# Side-chain swaps in a minibinder against an AraC/XylS-type HTH protein

An asparagine, offering both a hydrogen-bond donor and an acceptor, sits among the charged and hydrophobic side chains of this binding site. The target was an HTH araC/xylS-type domain-containing protein, and the binder was a 91-residue minibinder that met it with helices 2 and 3.

Target sequence: MARLEQHAPRLSATGGLCPRRERIAKQLILANLGESLAIADLAQACALSRSHFSRALKCTTGLSPQEWIREQRIQRAKELITGSRLSLTQISLECGFCDQAHFCHMFTRSEGVNPMTWRNHQLRHKPQVIAA

Starting binder: SDEIEETMDEVMREMKEVFPYLDEEKAIVMDTTFGAFINKMRETGDAEKALRMLKLLRNLLRKYARELPPESVERLERAFDRLEEALEEEA

Computed backbone of the complex, before any changes:
């Protein structure tokens, strides 16, 4: 173990998470996307201070913890939209958004179109978009 | 309390029983996250925060559970139930 730990310290000089800590942080977040997630609680569960967790996750992913979590929630929503028959209300709750309106707003910010329009484009495989 | 300490020890024992069925990376994730839980509980004694962290850990177990023997998952879940109950009494 000591040889493996010492292998990583200089590679993380840019402030990013080492491979072990990156894996722990991502696995914990991905297992809990549907929950209310306080950054402090996530950091503690990863055995990191809040400031270290936030800086390291941003260095590794390019996004703040809140931004990265939101991106993962949107990706989960896309999977649920194409892989299930859940309603938008159910999908928003499954993905940890406080309500459907907030979900639709964040999804539209991320994808450029509302979730239902996005679903229609994916399921029909037609390239035609709604005229601006 | 002594009950919380006993139940944390029980969860740790049951977790170690499932580690051989997990790949090394997942076992390290489980061990590290529960170790952090134990240390924080001993440091602060904050049962309400502990309950929030326990929820995070149990969701992680659920994600891994399909790789584990059902009997081992059941024993580990019961150990978590007892720890949660002890924390709720403290909270």
């Amino acid at each position: 173990m000591a040889r493996l730990e010492q292998h990583a310290p200089r590679l993380s000089a840019t402030g990013g998470l080492c491979p072990r800590r990156e894996r722990i942080a991502k696995q914990l977040i991905l297992a809990n996307l549907g929950e209310s997630l306080a950054i402090a609680d996530l950091a503690q569960a990863c055995a990191l201070s809040r400031s270290h967790f936030s800086r390291a996750l941003k260095c590794t992913t390019g996004l703040s913890p809140q931004e990265w979590i939101r991106e993962q929630r949107i990706q989960r929503a896309k999977e649920l939209i194409t892989g299930s028959r859940l309603s938008l209300t159910q999908i928003s709750l499954e993905c940890g958004f406080c309500d459907q309106a907030h979900f639709c707003h964040m999804f539209t910010r991320s994808e450029g179109v509302n979730p239902m329009t996005w679903r229609n484009h994916q399921l029909r495989h037609k390239p035609q978009v709604i005229a601006a | 309390s002594d009950e919380i300490e006993e139940t944390m020890d029980e969860v740790m024992r049951e977790m170690k029983e499932v580690f051989p069925y997990l790949d090394e990376e997942k076992a390290i994730v489980m061990d590290t996250t529960f170790g952090a839980f134990i240390n924080k509980m001993r440091e602060t004694g904050d049962a309400e925060k502990a309950l929030r962290m326990l929820k995070l850990l149990r969701n992680l177990l659920r994600k891994y559970a399909r790789e584990l023997p059902p009997e081992s998952v059941e024993r580990l879940e019961r150990a978590f139930d007892r720890l949660e109950e002890a924390l709720e009494e403290e909270a």

Nothing was measured experimentally; all structures and binding effects were computed. Each variant was made from and compared with the reference, the best design so far, and its swaps were kept only if it ranked higher. Residues belong to the binder unless marked as the target's.

## E25R/K49F/N59Y

The binder bearing E25R/K49F/N59Y was predicted to stick far worse than the starting design. No reliable pose emerged. E25 had formed a salt bridge with target R23, which arginine would probably repel. K49 had rested against target Q44, and N59 had hydrogen-bonded to target N32 and E35, so several polar contacts were at stake together.

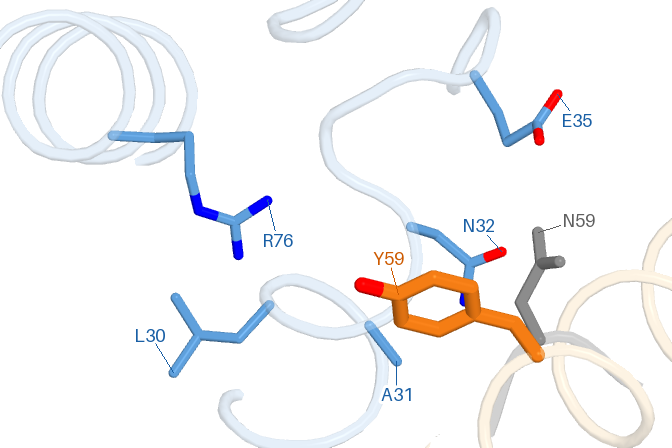
N59Y overlaid on the earlier pose near target N32 and E35, with the old side chain gray, the new one orange and target residues blue. Each close-up shows one of several predicted models, with close polar atoms joined by dashes; the text follows the consensus of the predictions, so the two can differ.

## A36L/R52D

For A36L/R52D, computed binding was far weaker than the reference's. The binder could not be placed with confidence. R52 had paired with target D41, so aspartate would bring two negative charges together. Leucine may also have been too bulky where A36 had just grazed target Q44 and A45.

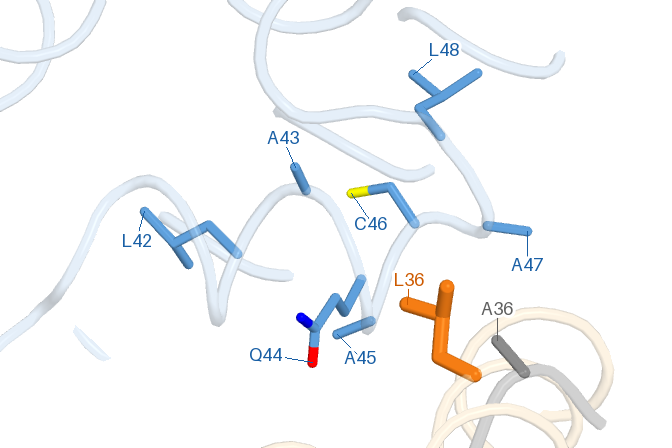
A36L overlaid on the earlier pose near target Q44 and A45.

## V29A/L68I

V29A/L68I left the binder about as potent as the reference in the prediction, and was not kept. Alanine still lay against target I24, as valine had, while loop position 68 made no lasting contact with either side chain. Small packing gains elsewhere, including L60 against target L28, may have offset the lost bulk.

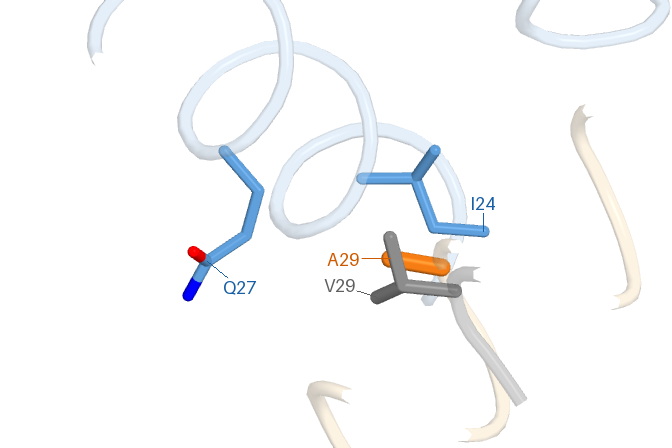
V29A beside target I24 and Q27.

## T32F/K63E

With T32F/K63E, the binder was expected to hold on far worse than the reference. T32 had sat against target I24, whereas phenylalanine, in a different pose, met a patch including target L28, L37 and L42. Position 63 lost target A31 and only brushed target Q27. Accommodating the ring may have cost the original arrangement.

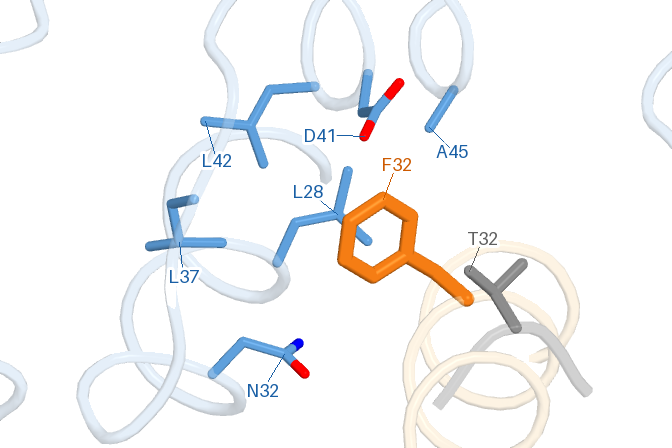
T32F near target L28, L37 and L42, with the old binder overlaid on the new pose.

## M53L/K55Y/N59K

Modelled binding of M53L/K55Y/N59K was much weaker than that of the reference. There was no dependable pose to inspect. M53 had covered target Q44 and A45, while K55 and N59 had both engaged target E35. Tyrosine cannot form the K55 salt bridge, and lysine probably could not reproduce the short-reach hydrogen bonds of N59.

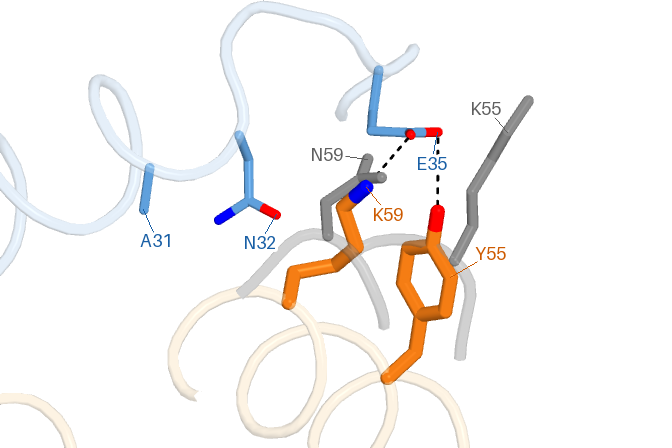
N59K and K55Y near target A31, N32 and E35.

## L56P/N59H/K63L

L56P/N59H/K63L was predicted to make the binder far less potent. No convincing complex formed. L56 had made a backbone hydrogen bond with target N32, which N59 also held, and K63 had touched target A31. Proline lacks a backbone NH and may have distorted helix 3, though its effect was not isolated.

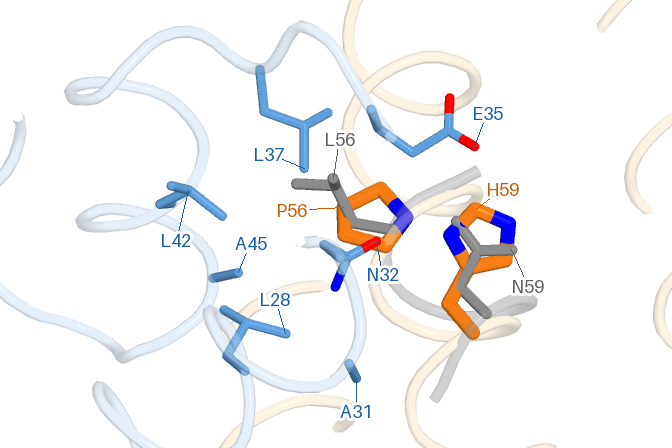
L56P and N59H near target L28, N32 and E35.

## A36N/N59F

The binder carrying A36N/N59F stuck far worse than the reference in the model. It adopted another pose, with N36 against target L37 and F59 only skimming target R76. Phenylalanine has no polar group to replace the hydrogen bonds from N59 to target N32 and E35, which may have helped align helix 3.

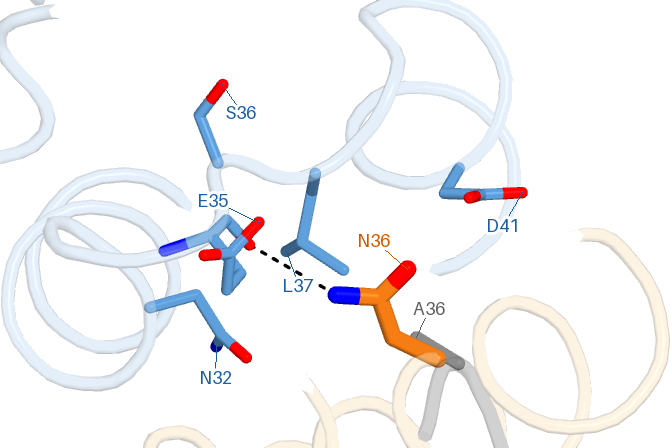
A36N near target L37 and D41, with the old binder overlaid on the new pose.

## R52K/K63Y

For R52K/K63Y, predicted binding was stronger, and this variant became the reference. Y63 lay against target L30 as well as target A31, covering more hydrophobic surface than lysine had. K52 lost the salt bridge to target D41, so the tyrosine seemed the likelier source of the gain, although neither swap was tested alone.

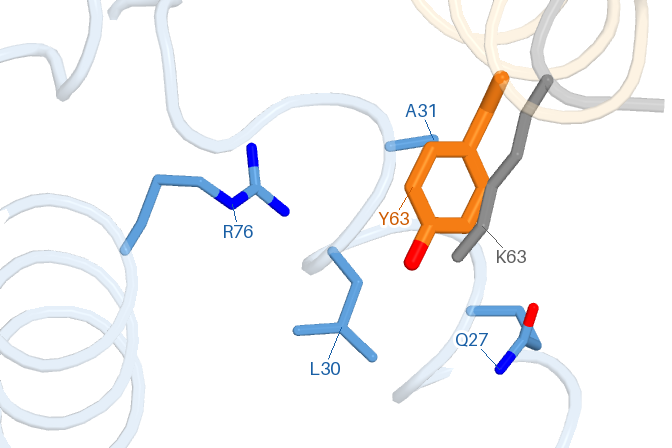
K63Y beside target L30 and A31.

## E25M/V29A/N59M

E25M/V29A/N59M sharply lowered computed potency relative to the new reference. The pose was uncertain. V29A had been tolerated in an earlier pairing, which cast suspicion on the methionines. They could supply neither the salt bridge from E25 to target R23 nor the hydrogen bonds from N59 to target N32 and E35.

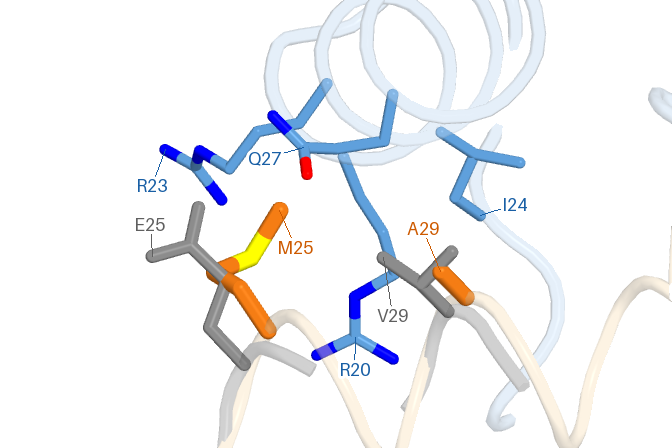
E25M and V29A overlaid on the earlier pose near target R23, I24 and Q27.

## L56Y/Y64A

The L56Y/Y64A binder was predicted to grip far less well than the reference. Y56 kept the leucine's contacts and added target L37, L42 and a hydrogen bond to the backbone of target S36. However, A64 gave up the hydrogen bond to target Q27, and Y63 left target L30. Those losses may have outweighed the additions.

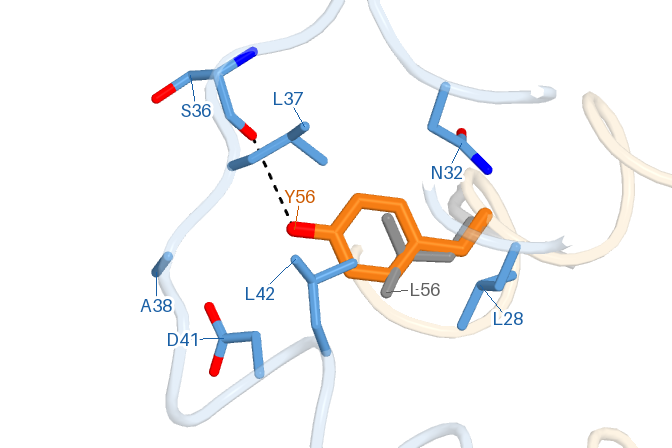
L56Y among target N32, S36, L37, D41 and L42.

## I28Q/Y63W

Computed binding of I28Q/Y63W was on par with the reference, which stayed unchanged. Q28 remained against target R20 and added a hydrogen bond to target R23. W63 kept target A31 but exchanged target L30 for R76. Either aromatic ring may suit this position, unless the two swaps cancelled out.

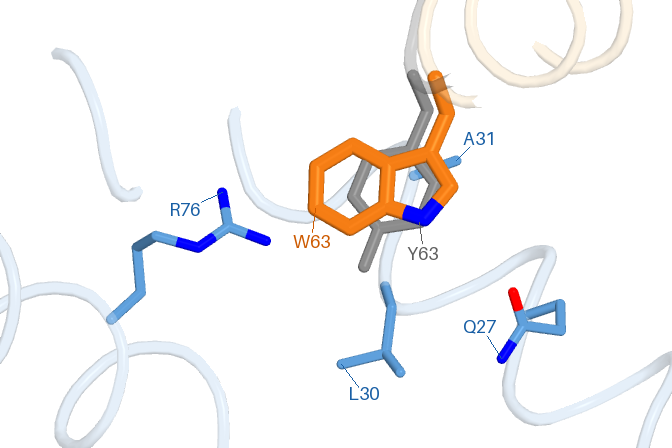
Y63W near target L30, A31 and R76.

## E25H/L56N/Y64L

E25H/L56N/Y64L was expected to leave the binder far less potent. No trustworthy pose was found. The swaps removed the charge facing target R23, the leucine lying across target N32 and D41, and the tyrosine bonded to target Q27. Their separate costs could not be told apart.

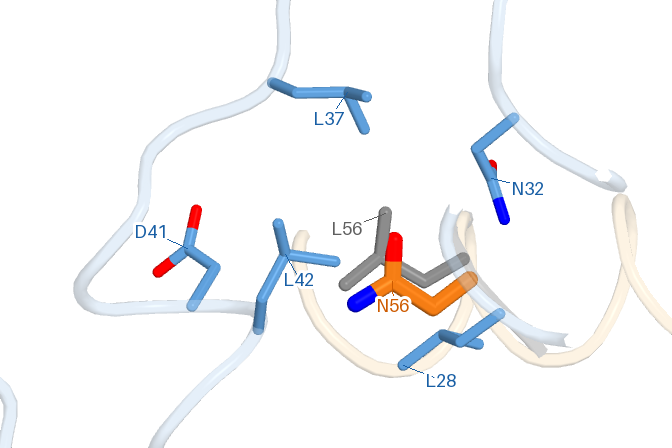
L56N overlaid on the earlier pose near target N32, L37 and D41.

## K55R/Y64K

With K55R/Y64K, the modelled binder stuck much worse than the reference. The pose shifted, and R55 only grazed target N32 and E35, losing the lysine's salt bridge. K64 scarcely reached target Q27, suggesting that a flexible lysine was a poor substitute for the ring and hydroxyl of tyrosine.

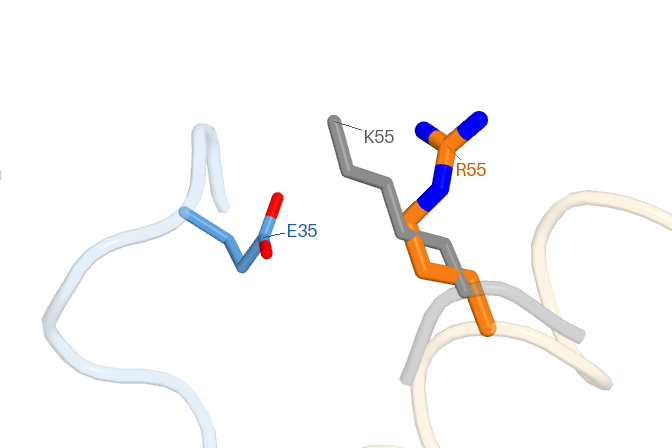
K55R beside target E35.

## E25G/K52R

The E25G/K52R variant had stronger predicted binding and became the reference. R52 restored the salt bridge to target D41, a plausible source of the gain. G25 gave up its own bridge to target R23, while V29 gained contact there and T32 hydrogen-bonded to target R20. The hydrogen bonds from L56 to target N32 and from N59 to target E35 were lost, so not every starting contact appeared necessary.

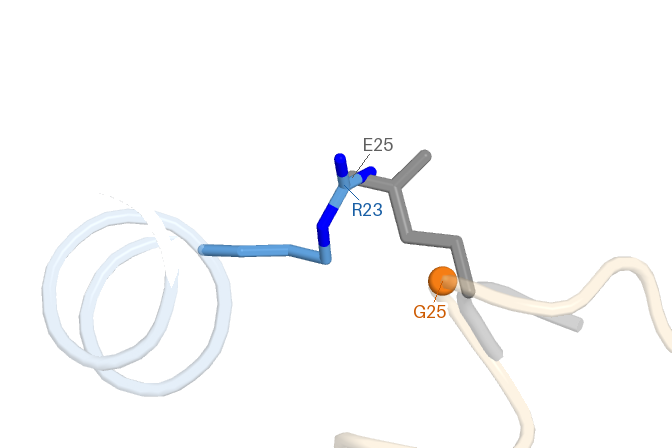
E25G beside target R23.

## A36K/Y64L

A36K/Y64L made the binder far less potent in the prediction. A36 had nestled against target A45, whereas lysine reached target A47 and brought its positive charge near target R21, probably causing repulsion. L64 could not keep the hydrogen bond to target Q27, and T32 lost its bond to target R20.

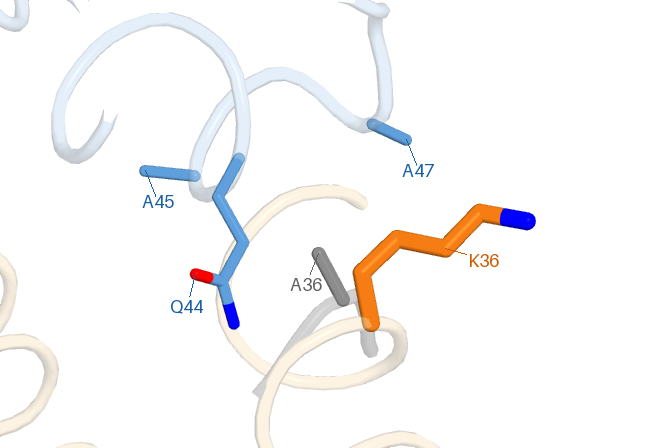
A36K near target Q44, A45 and A47.

## I28D/M53L/K55R

The binder bearing I28D/M53L/K55R was predicted to stick better, and it became the reference. Where isoleucine had merely leaned on target R20, D28 formed salt bridges with target R20 and R23. That charge match may have driven the gain, but it was not isolated. L53 kept target Q44 and traded target A45 for D41. R55 lost the salt bridge to target E35, while N59 regained its hydrogen bond there.

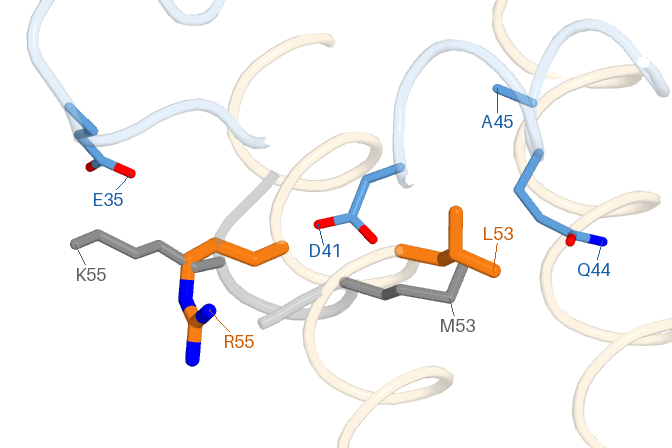
M53L and K55R near target E35, D41, Q44 and A45.

## D28N/R52F

For D28N/R52F, modelled binding was far weaker than the reference's. N28 made a hydrogen bond to target R20 in place of the salt bridges, and F52 lay against target D41 and Q44 without pairing charges. Both positions still touched the target, which suggested that charge mattered at one or both.

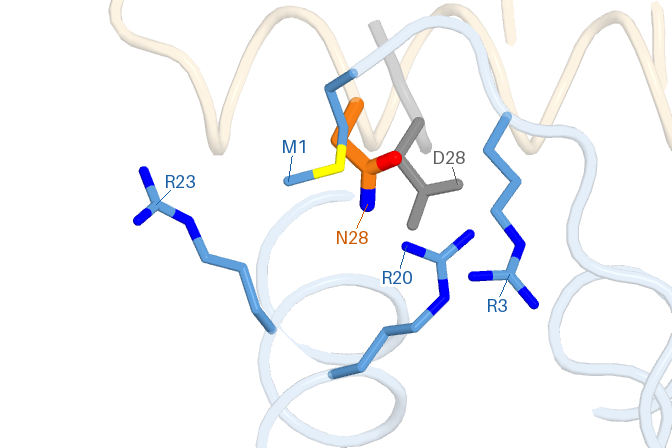
D28N near target R20 and R23.

## G25A/V29L/K49H

G25A/V29L/K49H lowered the binder's predicted potency. In a shifted pose, L29 kept target I24 but exchanged target R23 and Q27 for L28, while A25 made only glancing contacts. H49 hydrogen-bonded to target D41 and Q44, which lysine had hardly reached. The added bulk on helix 2 may have caused the shift, in which D28 lost its salt bridges.

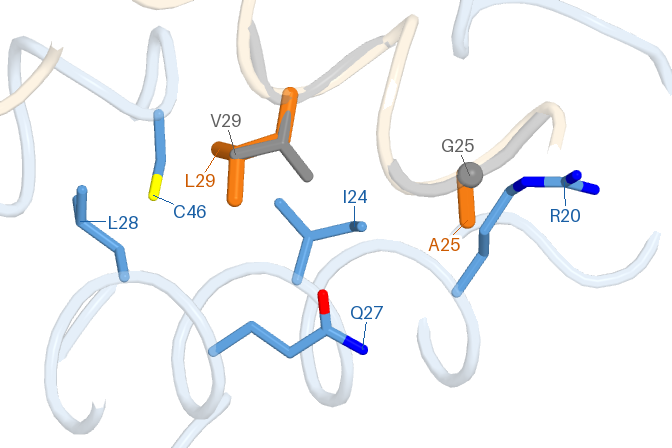
V29L and G25A near target R20, I24 and L28, with the old binder overlaid on the new pose.

## A36P/K49M/L53F

The A36P/K49M/L53F binder was computed to hold on less well than the reference. P36 made no stable contact and may have strained helix 2, while M49 only brushed target Q44. F53 moved from target D41 to A45, and nearby L56 lost its packing against target N32 and D41, perhaps because of the larger ring.

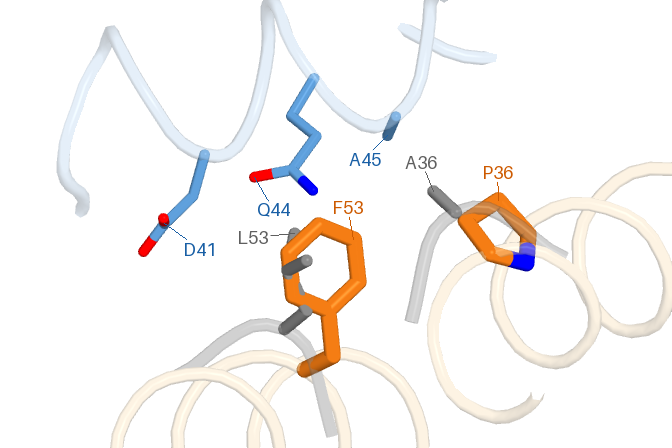
L53F and A36P near target D41, Q44 and A45.

## The resulting design: E25G/I28D/M53L/K55R/K63Y

The best design overall came from the I28D/M53L/K55R variant, which also carried K63Y and E25G, with position 52 back to arginine. Its predicted binding was far better than the starting binder's, and its interface was modelled with confidence.

Final binder: SDEIEETMDEVMREMKEVFPYLDEGKADVMDTTFGAFINKMRETGDAEKALRLLRLLRNLLRYYARELPPESVERLERAFDRLEEALEEEA

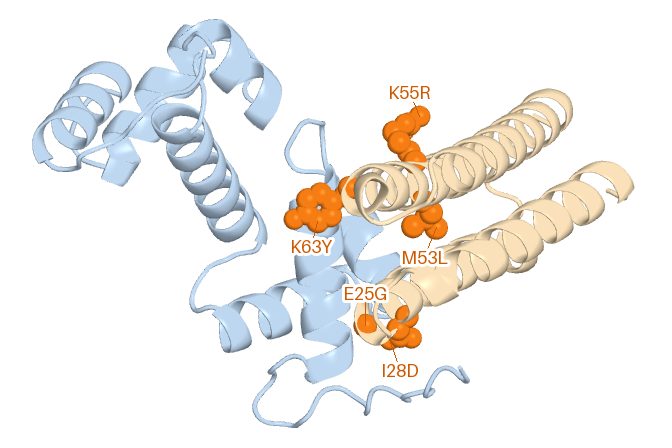
The final complex, with the target pale blue, the binder pale orange and side chains that differ from the start as orange spheres.

## What this target wants from a binder

On helix 2, the predictions favored an acid at position 28, facing target R20 and R23, and compact side chains at 29 and 32 over target I24. On helix 3, they favored arginine at 52 for target D41, leucines at 53, 56 and 60 for packing, and asparagine at 59 for target N32 and E35. An aromatic ring at 63 over target A31 and a tyrosine at 64, hydrogen-bonded to target Q27, completed the interface. Salt bridges from positions 25 and 55 appeared dispensable.

The predictions disfavored like charges near target R21 or D41, prolines in the contact helices, and added bulk at 29, 32 or 36. Every variant that replaced L56, N59 or Y64 fared far worse, although always alongside other swaps. Extra contacts were not enough when they came with a displaced pose or the loss of these anchors.